A binder at this site on the tick transposon protein from Rhipicephalus faced two kinds of chemistry. A target helix presented leucine, tyrosine and histidine side chains to be covered, while the adjoining strand offered backbone groups that needed hydrogen-bond partners, with charged residues alongside.

Target sequence: MTARDLDTCFRFVSQATGTMLCTLEWVDYPWLPGVRKWRKKTLVIAALRRAVEKGSSRQVRLDRVAFLYCWLSSLNLLPVWTLFRFTVAVAKAGGYKAAHLVEHMASALKVLGHRTTSTVTEDKTAVYGCILVDDPEPRAPAHVICVCLWCKLPYMAVYAPNEKIHSDLGVLLAAVLDCDPRRQVCGIYDDLDSARTKALYDALLLSHGSKPVERSLREMN

The starting design was a 66-residue minibinder: MSRKFSEEELKEIVKEAKKLAEKLGATDGIIYIFDDGSLIIVFYDDDGNITLIIAVDDDDVIIYEF

Modelled complex:
């Protein structure tokens, strides 16, 4: 992990509002700064960056960055997500059970020879995973993979901005989805909320098992 | 074919749904009518972003705001 990796992460953290930063108080991690004791958003963000940098080891610092990416995902602050739909067979087998899936993806990357750190967080409706690929080359940037799965929706959204990992990610996704991942793409969305909206919309239509009659509301007067 | 709603009932449902959708910035929408007579109504803004989905099934109405 490089200073450039921290700059990239904190460019997204800087987009958070004061209200968003206050959600960090709901997490009981002793390394997180107290948000309420800082009078300005910029001071909270600087304190948070120092808290990451003060991690006693490379592994601790990676764990803290992975948590921040899960937090950013939950706040809809990461751009460009690819939405995948699980097949009926994979969905029925429970292949999208979220914490297990993130661990499986991280383990599969390790089998491919990558050094990975992973973290999972969850709320009432979704599970957020982050896998950081930090191979031992001292000047190589880390590759970030974020994953979101929604409760009872057979869909997964993936954020993977580093193109160099995409070949190995494709192999990993083929194993997880039990098919060619390109055939399971529902779309690419500017943010996670847009991907969630599509997943929910498609899931609602599919739940009926038949083709509906479509009518434009303009034509109904 | 199975019918739950007359054309007049559909128009009234859409009229009430539009009131909520307009508060959320919606400018257009589509209604989906299924074989069992249940409905899904989708509203979107001028940019094509979905702002509201309403699912109507028997006596249940479920509203999703975005």
């Amino acid at each position: 992990m490089t200073a450039r990796d921290l700059d990239t992460c904190f460019r997204f953290v800087s987009q958070a509002t004061g209200t968003m930063l206050c959600t960090l108080e709901w997490v009981d991690y002793p390394w997180l700064p107290g948000v309420r004791k800082w009078r300005k958003k910029t001071l909270v963000i600087a304190a948070l960056r120092r808290a990451v940098e003060k991690g006693s080891s490379r592994q601790v610092r990676l764990d803290r960055v992975a948590f921040l990416y899960c937090w950013l995902s939950s706040l809809n602050l990461l751009p460009v997500w690819t939405l995948f739909r699980f097949t009926v067979a994979v969905a029925k087998a429970g292949g999208y059970k979220a914490a297990h899936l993130v661990e499986h993806m991280a383990s599969a990357l390790k089998v491919l020879g990558h050094r990975t750190t992973s973290t999972v967080t969850e709320d009432k409706t979704a599970v957020y995973g982050c896998i950081l690929v930090d191979d031992p080359e001292p000047r190589a940037p880390a590759h970030v993979i974020c994953v979101c799965l929604w409760c009872k929706l057979p869909y997964m959204a993936v954020y993977a901005p580093n193109e160099k990992i995409h070949s190995d990610l494709g192999v990993l996704l083929a194993a997880v989805l039990d098919c060619d991942p390109r055939r399971q793409v529902c779309g690419i969305y500017d943010d996670l909320d847009s991907a969630r909206t599509k997943a929910l919309y498609d899931a609602l239509l599919l739940s009926h098992g038949s083709k509906p009659v479509e009518r434009s509301l303009r034509e109904m007067n | 074919m199975s019918r739950k709603f007359s054309e007049e009932e559909l128009k009234e449902i859409v009229k009430e749904a539009k009131k909520l959708a307009e508060k959320l910035g919606a400018t257009d929408g589509i209604i989906y009518i299924f074989d069992d007579g249940s409905l899904i109504i989708v509203f979107y803004d001028d940019d094509g972003n979905i702002t509201l989905i309403i699912a109507v099934d028997d006596d249940d109405v479920i509203i999703y705001e975005f």

Its first strand paired with the target strand, binder Gly29, Ile31 and Ile33 making backbone hydrogen bonds to target Leu217, Arg215 and Val213. The face of its sheet lay against the target helix from Thr197 to His208. All structures and outcomes described here were predicted by computation, and none was measured. Each mutant was built on, and compared with, the best design up to that point, called the working design.

## Mutant 1: Ala55Asp

Ala55, on the binder's third strand, had no steady contact with the target. Aspartate here was predicted to boost binding greatly, and the mutant became the working design. Asp55 only grazed target Leu204 and His208, while binder Ile40 gained contact with His208. A carboxylate near a histidine may offer a favorable polar interaction, though such light contacts did not fully explain so large a gain.

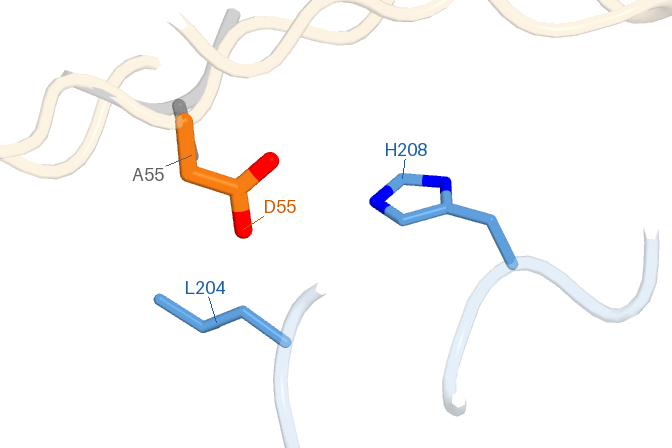
Ala55Asp beside target Leu204 and His208, with the old side chain gray, the new one orange and target residues blue. The close-ups each come from a single predicted structure, whose polar contacts are dashed; the text follows the consensus of the predictions, so the two can differ.

## Mutant 2: Leu10Ile/Phe34Leu/Asp35Asn

Binder Leu10 lightly touched target Arg215 and Met220, Phe34 lay against Leu205, His208 and Pro212, and Asp35 met Ser210. The mutant came out far behind in the prediction and was dropped. It could not be placed reliably on the target. Losing the aromatic ring was a plausible cause, but the three substitutions were not separated.

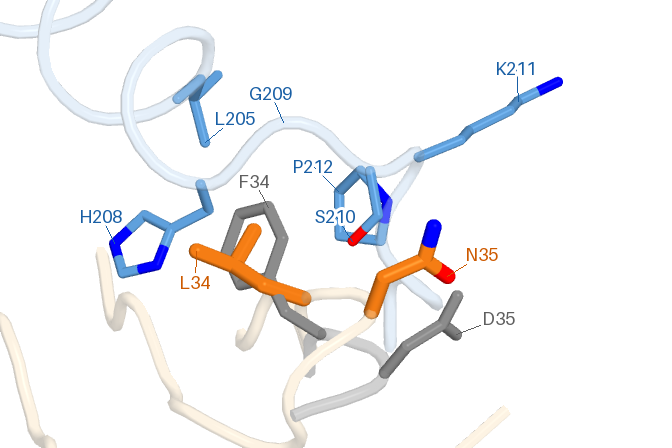
Phe34Leu and Asp35Asn laid onto the earlier design's pose, near target Leu205, His208, Ser210 and Pro212.

## Mutant 3: Glu7Gln/Ile40Ala/Ile53Pro

Binder Glu7 formed a salt bridge with target Arg215, Ile40 covered Leu204, Leu205 and His208, and Ile53 touched Tyr201. Predicted binding was sharply reduced, and the working design stood. No dependable bound structure emerged. The lost charge, the smaller side chain at 40 or a proline interrupting the sheet's hydrogen bonds could each have contributed.

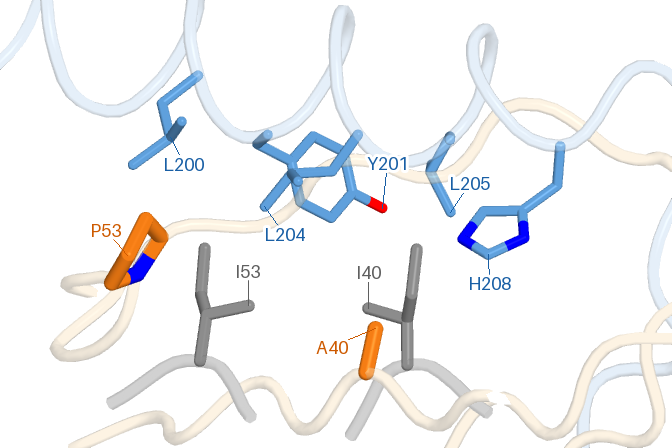
Ile40Ala and Ile53Pro overlaid on the earlier design's pose, with target Tyr201, Leu204, Leu205 and His208.

## Mutant 4: Phe34Met

This substitution replaced only the binder ring that sat among target Leu205, His208 and Pro212. It was predicted to diminish binding greatly and was not kept. The binder's position became uncertain. Since methionine is also hydrophobic, the result suggested that this spot needed the flat, rigid shape of phenylalanine as well as its nonpolar character.

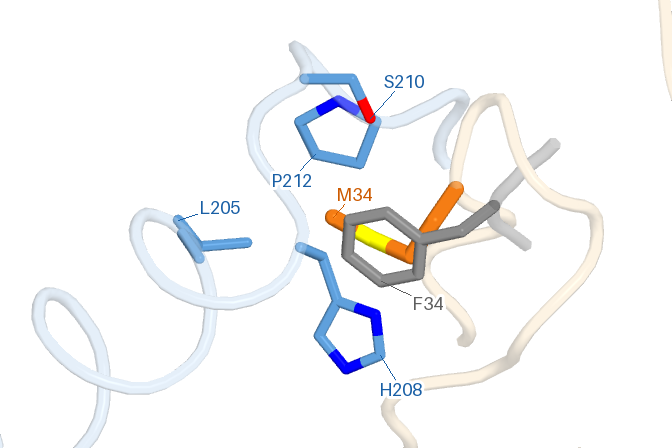
Phe34Met with target Leu205, His208, Ser210 and Pro212.

## Mutant 5: Tyr32His

Tyr32, on the binder's first strand, hydrogen-bonded to target Tyr201 and rested against Tyr201, Leu205, Pro212 and Glu214. The histidine mutant came out ahead in the prediction and was carried forward along with Asp55. His32 kept the hydrogen bond and the same neighbors, so the contacts did not explain the gain. Perhaps a smaller polar ring fitted the space more easily.

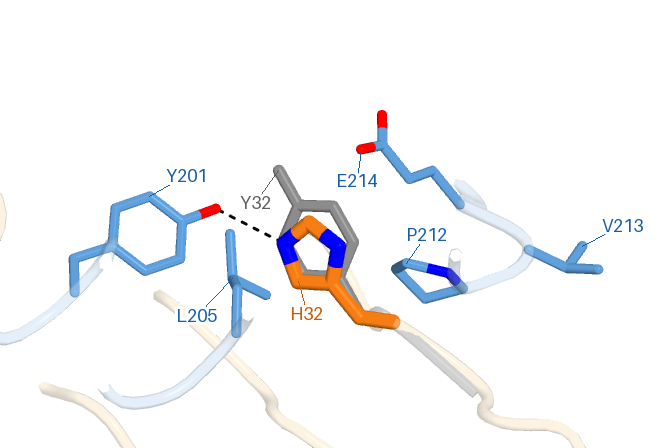
Tyr32His among target Tyr201, Leu205, Pro212 and Glu214.

## Mutant 6: Ile53Met

Ile53 leaned on target Tyr201 from the binder's third strand. With methionine there, predicted binding was essentially unchanged, and isoleucine stayed. The longer side chain reached target Leu200 as well as Tyr201. The added contact may have been offset by the cost of ordering a more flexible residue.

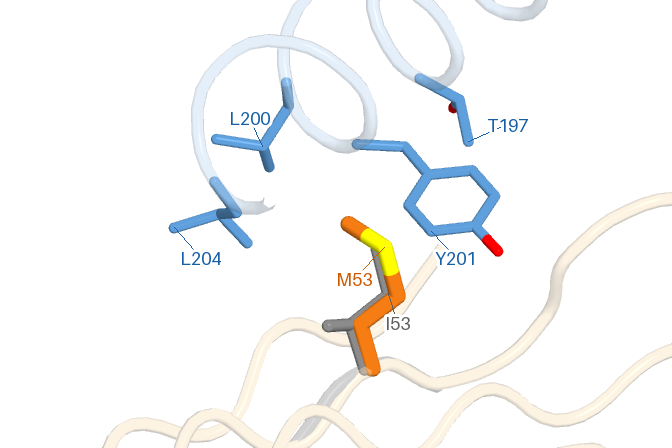
Ile53Met with target Thr197, Leu200, Tyr201 and Leu204.

## Mutant 7: Ile31Gln

Binder Ile31 paired its backbone with target Arg215 and nestled against Arg215 and Leu217. Glutamine reduced predicted binding and was discarded. The backbone bond survived, but Gln31 exchanged Leu217 for Met220. Binder Glu7 lost its salt bridge and Val14 lost contact with target Leu217, although Lys18 gained it. A polar amide was probably a poor neighbor for that leucine.

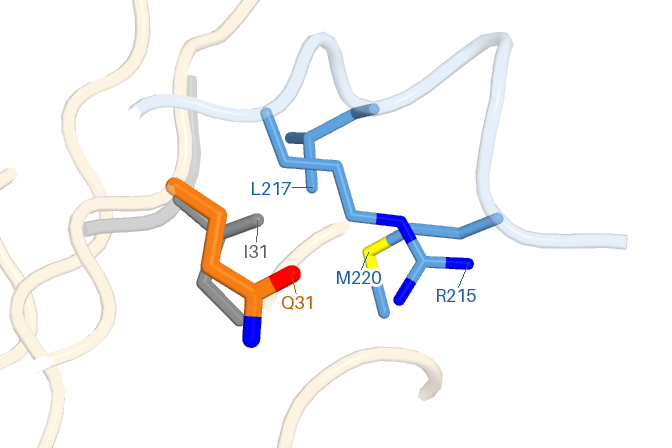
Ile31Gln near target Arg215, Leu217 and Met220.

## Mutant 8: Ile30Trp/Ile33Gln/Phe34Asn

Along the binder's first strand, Ile30 skimmed target Glu214, Arg215 and Leu217, Ile33 bonded to the Val213 backbone, and Phe34 contacted Leu205, His208, Ser210 and Pro212. The combination fell far behind in the prediction and was set aside. No trustworthy complex was obtained. Removing Phe34 may have been enough, as in mutant 4, though the other substitutions could also have disturbed the strand.

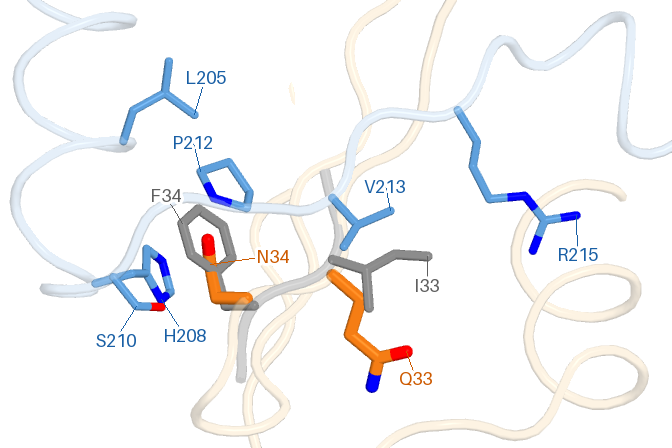
Phe34Asn and Ile33Gln laid onto the earlier design's pose, near target Leu205, His208, Pro212 and Val213.

## Mutant 9: Lys11Val/Ile40Trp/Val42Gly

Binder Lys11 made only glancing contact with target Met220, whereas Ile40 lay on Leu204, Leu205 and His208, and Val42 on Tyr201. These substitutions were predicted to diminish binding severely, and none was retained. The modelled arrangement was too uncertain to show new contacts. Tryptophan may have crowded the target helix, while glycine may have left a gap and loosened the binder's second strand.

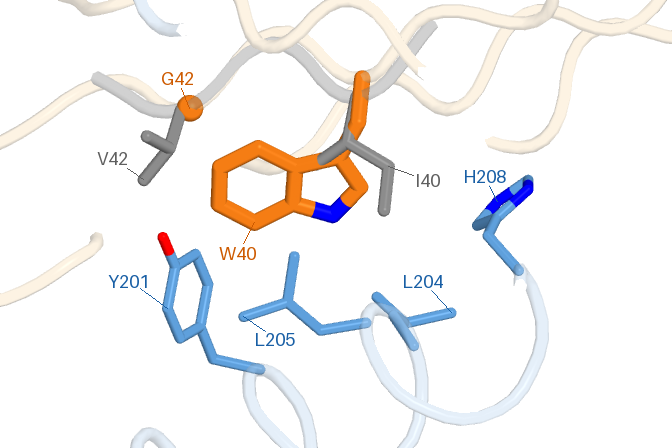
Ile40Trp and Val42Gly with target Tyr201, Leu204, Leu205 and His208.

## Mutant 10: Ile33Leu/Phe34Tyr/Phe66His

Binder Ile33 paired with target Val213, Phe34 sat among Leu205, His208, Ser210 and Pro212, and the terminal Phe66 covered Thr197 and Leu200. Predicted binding was greatly reduced, so the working design remained.

Leu33 kept the backbone bond and added target Arg215, Tyr34 lost Leu205, and His66 moved to Asp193 and Ser194, hydrogen-bonding to the serine. Among other shifts, target His208 lost its contact with binder Ile40 and a hydrogen bond that Asp55 had by then formed. The extra hydroxyl at 34 may have unsettled this cluster, but it was not tested alone.

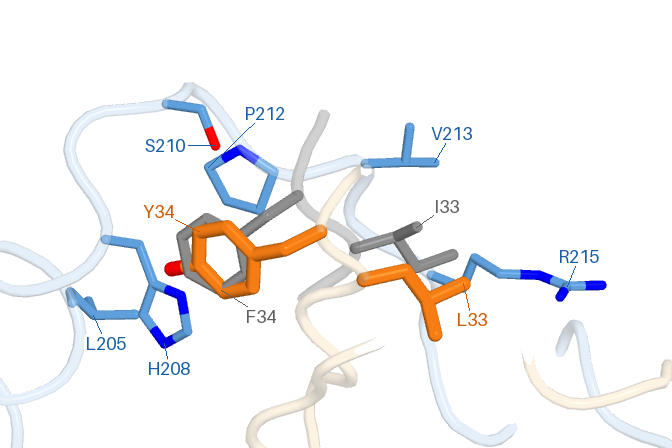
Phe34Tyr and Ile33Leu near target Leu205, His208, Pro212, Val213 and Arg215.

## Mutant 11: Ile40Leu/Ile53Met/Phe66Gln

All three binder residues faced the target helix: Ile40 at Leu204, Leu205 and His208, Ile53 at Tyr201, and Phe66 at Thr197 and Leu200. Predicted binding improved, and all three substitutions entered the working design.

Leu40 traded target His208 for Tyr201, Met53 added Leu200, and Gln66 gave up Leu200 but hydrogen-bonded to Thr197. Binder Asp55 also settled against target Leu204, while Phe34 lost Ser210. Because Ile53Met alone had been neutral, the gain probably came from the other substitutions or from the combination. For example, Met53 may have covered Leu200 while position 66 took on a polar role.

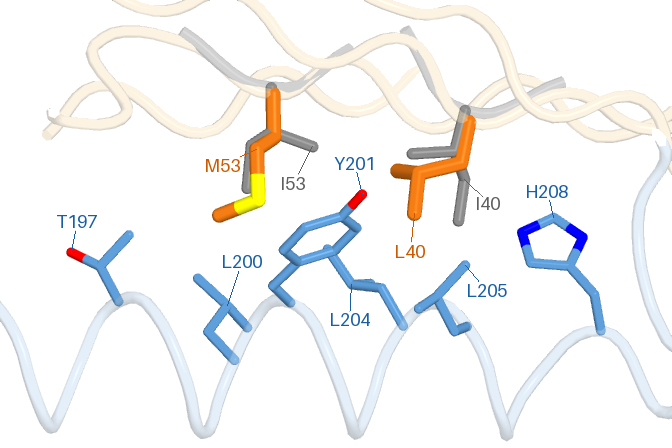
Ile40Leu and Ile53Met with target Leu200, Tyr201, Leu204, Leu205 and His208.

## Mutant 12: Leu39Ile

Leu39, on the binder's second strand, scarcely reached target His208. The mutant came out about level in the prediction, and leucine was retained. Ile39 made the same marginal contact, so exchanging these isomers probably altered little of the surface presented to the target.

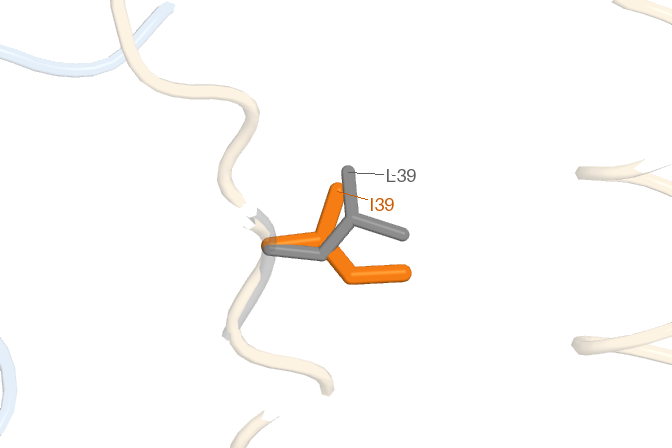
Leu39Ile, with no target residue close enough to be drawn.

## Mutant 13: Leu10Trp/Ile31Leu/Ile50Gln

Binder Leu10 brushed target Arg215 and Met220, Ile31 rested on Arg215 and Leu217, and the loop residue Ile50 met Thr197 and Tyr201. A large loss of binding was predicted, and the mutant was dropped. Trp10 pressed against Arg215 and Gln50 kept the old partners, but binder Gln66 lost its packing against Thr197. Leu31 held its backbone bond while shifting its side-chain contact to Met220. Losing Leu217 echoed mutant 7, although no single substitution could be blamed.

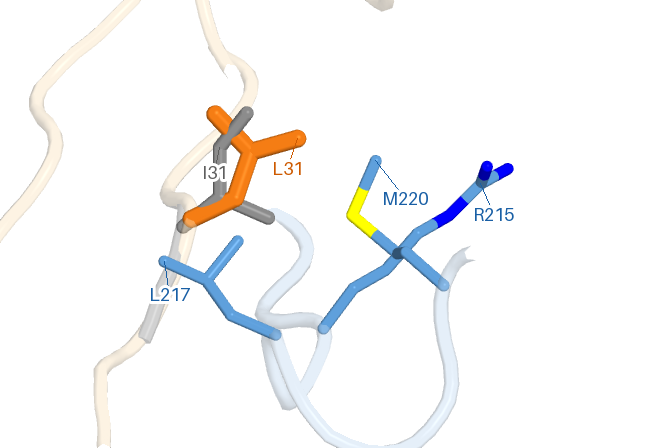
Ile31Leu beside target Arg215, Leu217 and Met220.

## Mutant 14: Ile30Thr/Ile31Leu/Met53Ile

Binder Ile30 lay at the fringe of target Tyr201, Glu214, Arg215 and Leu217, Ile31 contacted Arg215 and Leu217, and Met53 covered Leu200 and Tyr201. This mutant came out behind in the prediction and was not adopted. Thr30 stayed peripheral and Ile53 kept the methionine's partners, while Leu31 again turned to Met220. Binder Asp28, Asp55 and Gln66 also lost some packing, though Lys18 and Gln66 made new contacts. The recurring shift at 31 suggested that isoleucine's branching suited target Leu217, but leucine was never tried alone.

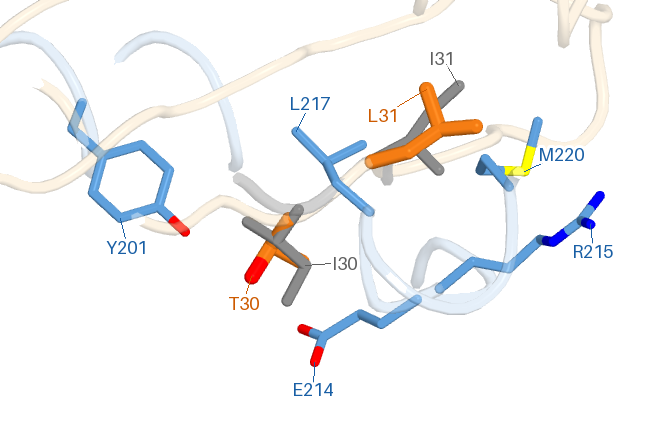
Ile31Leu and Ile30Thr with target Tyr201, Glu214, Arg215, Leu217 and Met220.

## Mutant 15: Lys18Phe

Lys18, on the binder's helix, hydrogen-bonded to the backbone of target Leu217. Phenylalanine left predicted binding about the same, and lysine stayed. The ring lay against Leu217 in place of that bond, and binder Ile33 gained target Arg215. Meanwhile, binder Val14, Asp28 and Ile31 lost packing against Leu217, Arg218 and Arg215, respectively. The gains and losses apparently cancelled.

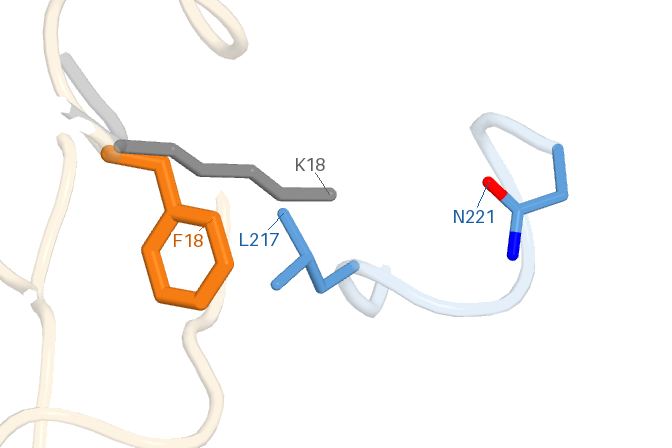
Lys18Phe near target Leu217 and Asn221.

## What the predictions favored

The best design overall was mutant 11, which carried Tyr32His/Ile40Leu/Ile53Met/Ala55Asp/Phe66Gln. It came out far ahead of the starting design in the prediction, with a confidently modelled interface.

Final sequence: MSRKFSEEELKEIVKEAKKLAEKLGATDGIIHIFDDGSLLIVFYDDDGNITLMIDVDDDDVIIYEQ

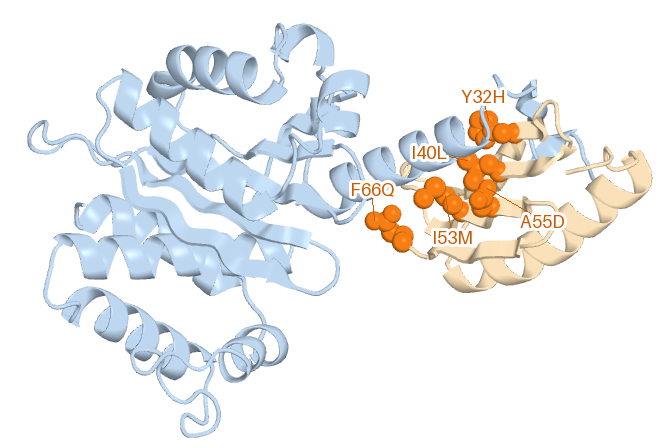
The whole final complex, with the target pale blue, the binder pale orange and side chains that differ from the start as orange spheres.

Along the target strand, the predictions favored backbone pairing through binder positions 29, 31 and 33, with isoleucine at 31 against target Leu217. Binder Glu7 and Asp28 flanked this pairing with salt bridges to target Arg215 and Arg218.

Over the target helix, they favored phenylalanine at binder position 34, histidine at 32 to hydrogen-bond with target Tyr201, and a nonpolar surface formed by binder Leu40, Val42, Ile50, Met53 and Tyr64. Isoleucine and methionine did about equally well at 53 when compared directly. Polar residues suited the edges: aspartate at 55 beside target His208 gave the largest predicted gain, and glutamine at 66 beside target Thr197 belonged to a favorable combination.

The clearest changes to avoid were replacing Phe34, which fared badly in every mutant that tried it, and placing glutamine at 31. The predictions also disfavored leucine at 31, a very small or very bulky residue at 40, glycine at 42 and proline at 53, although that evidence came only from combined substitutions.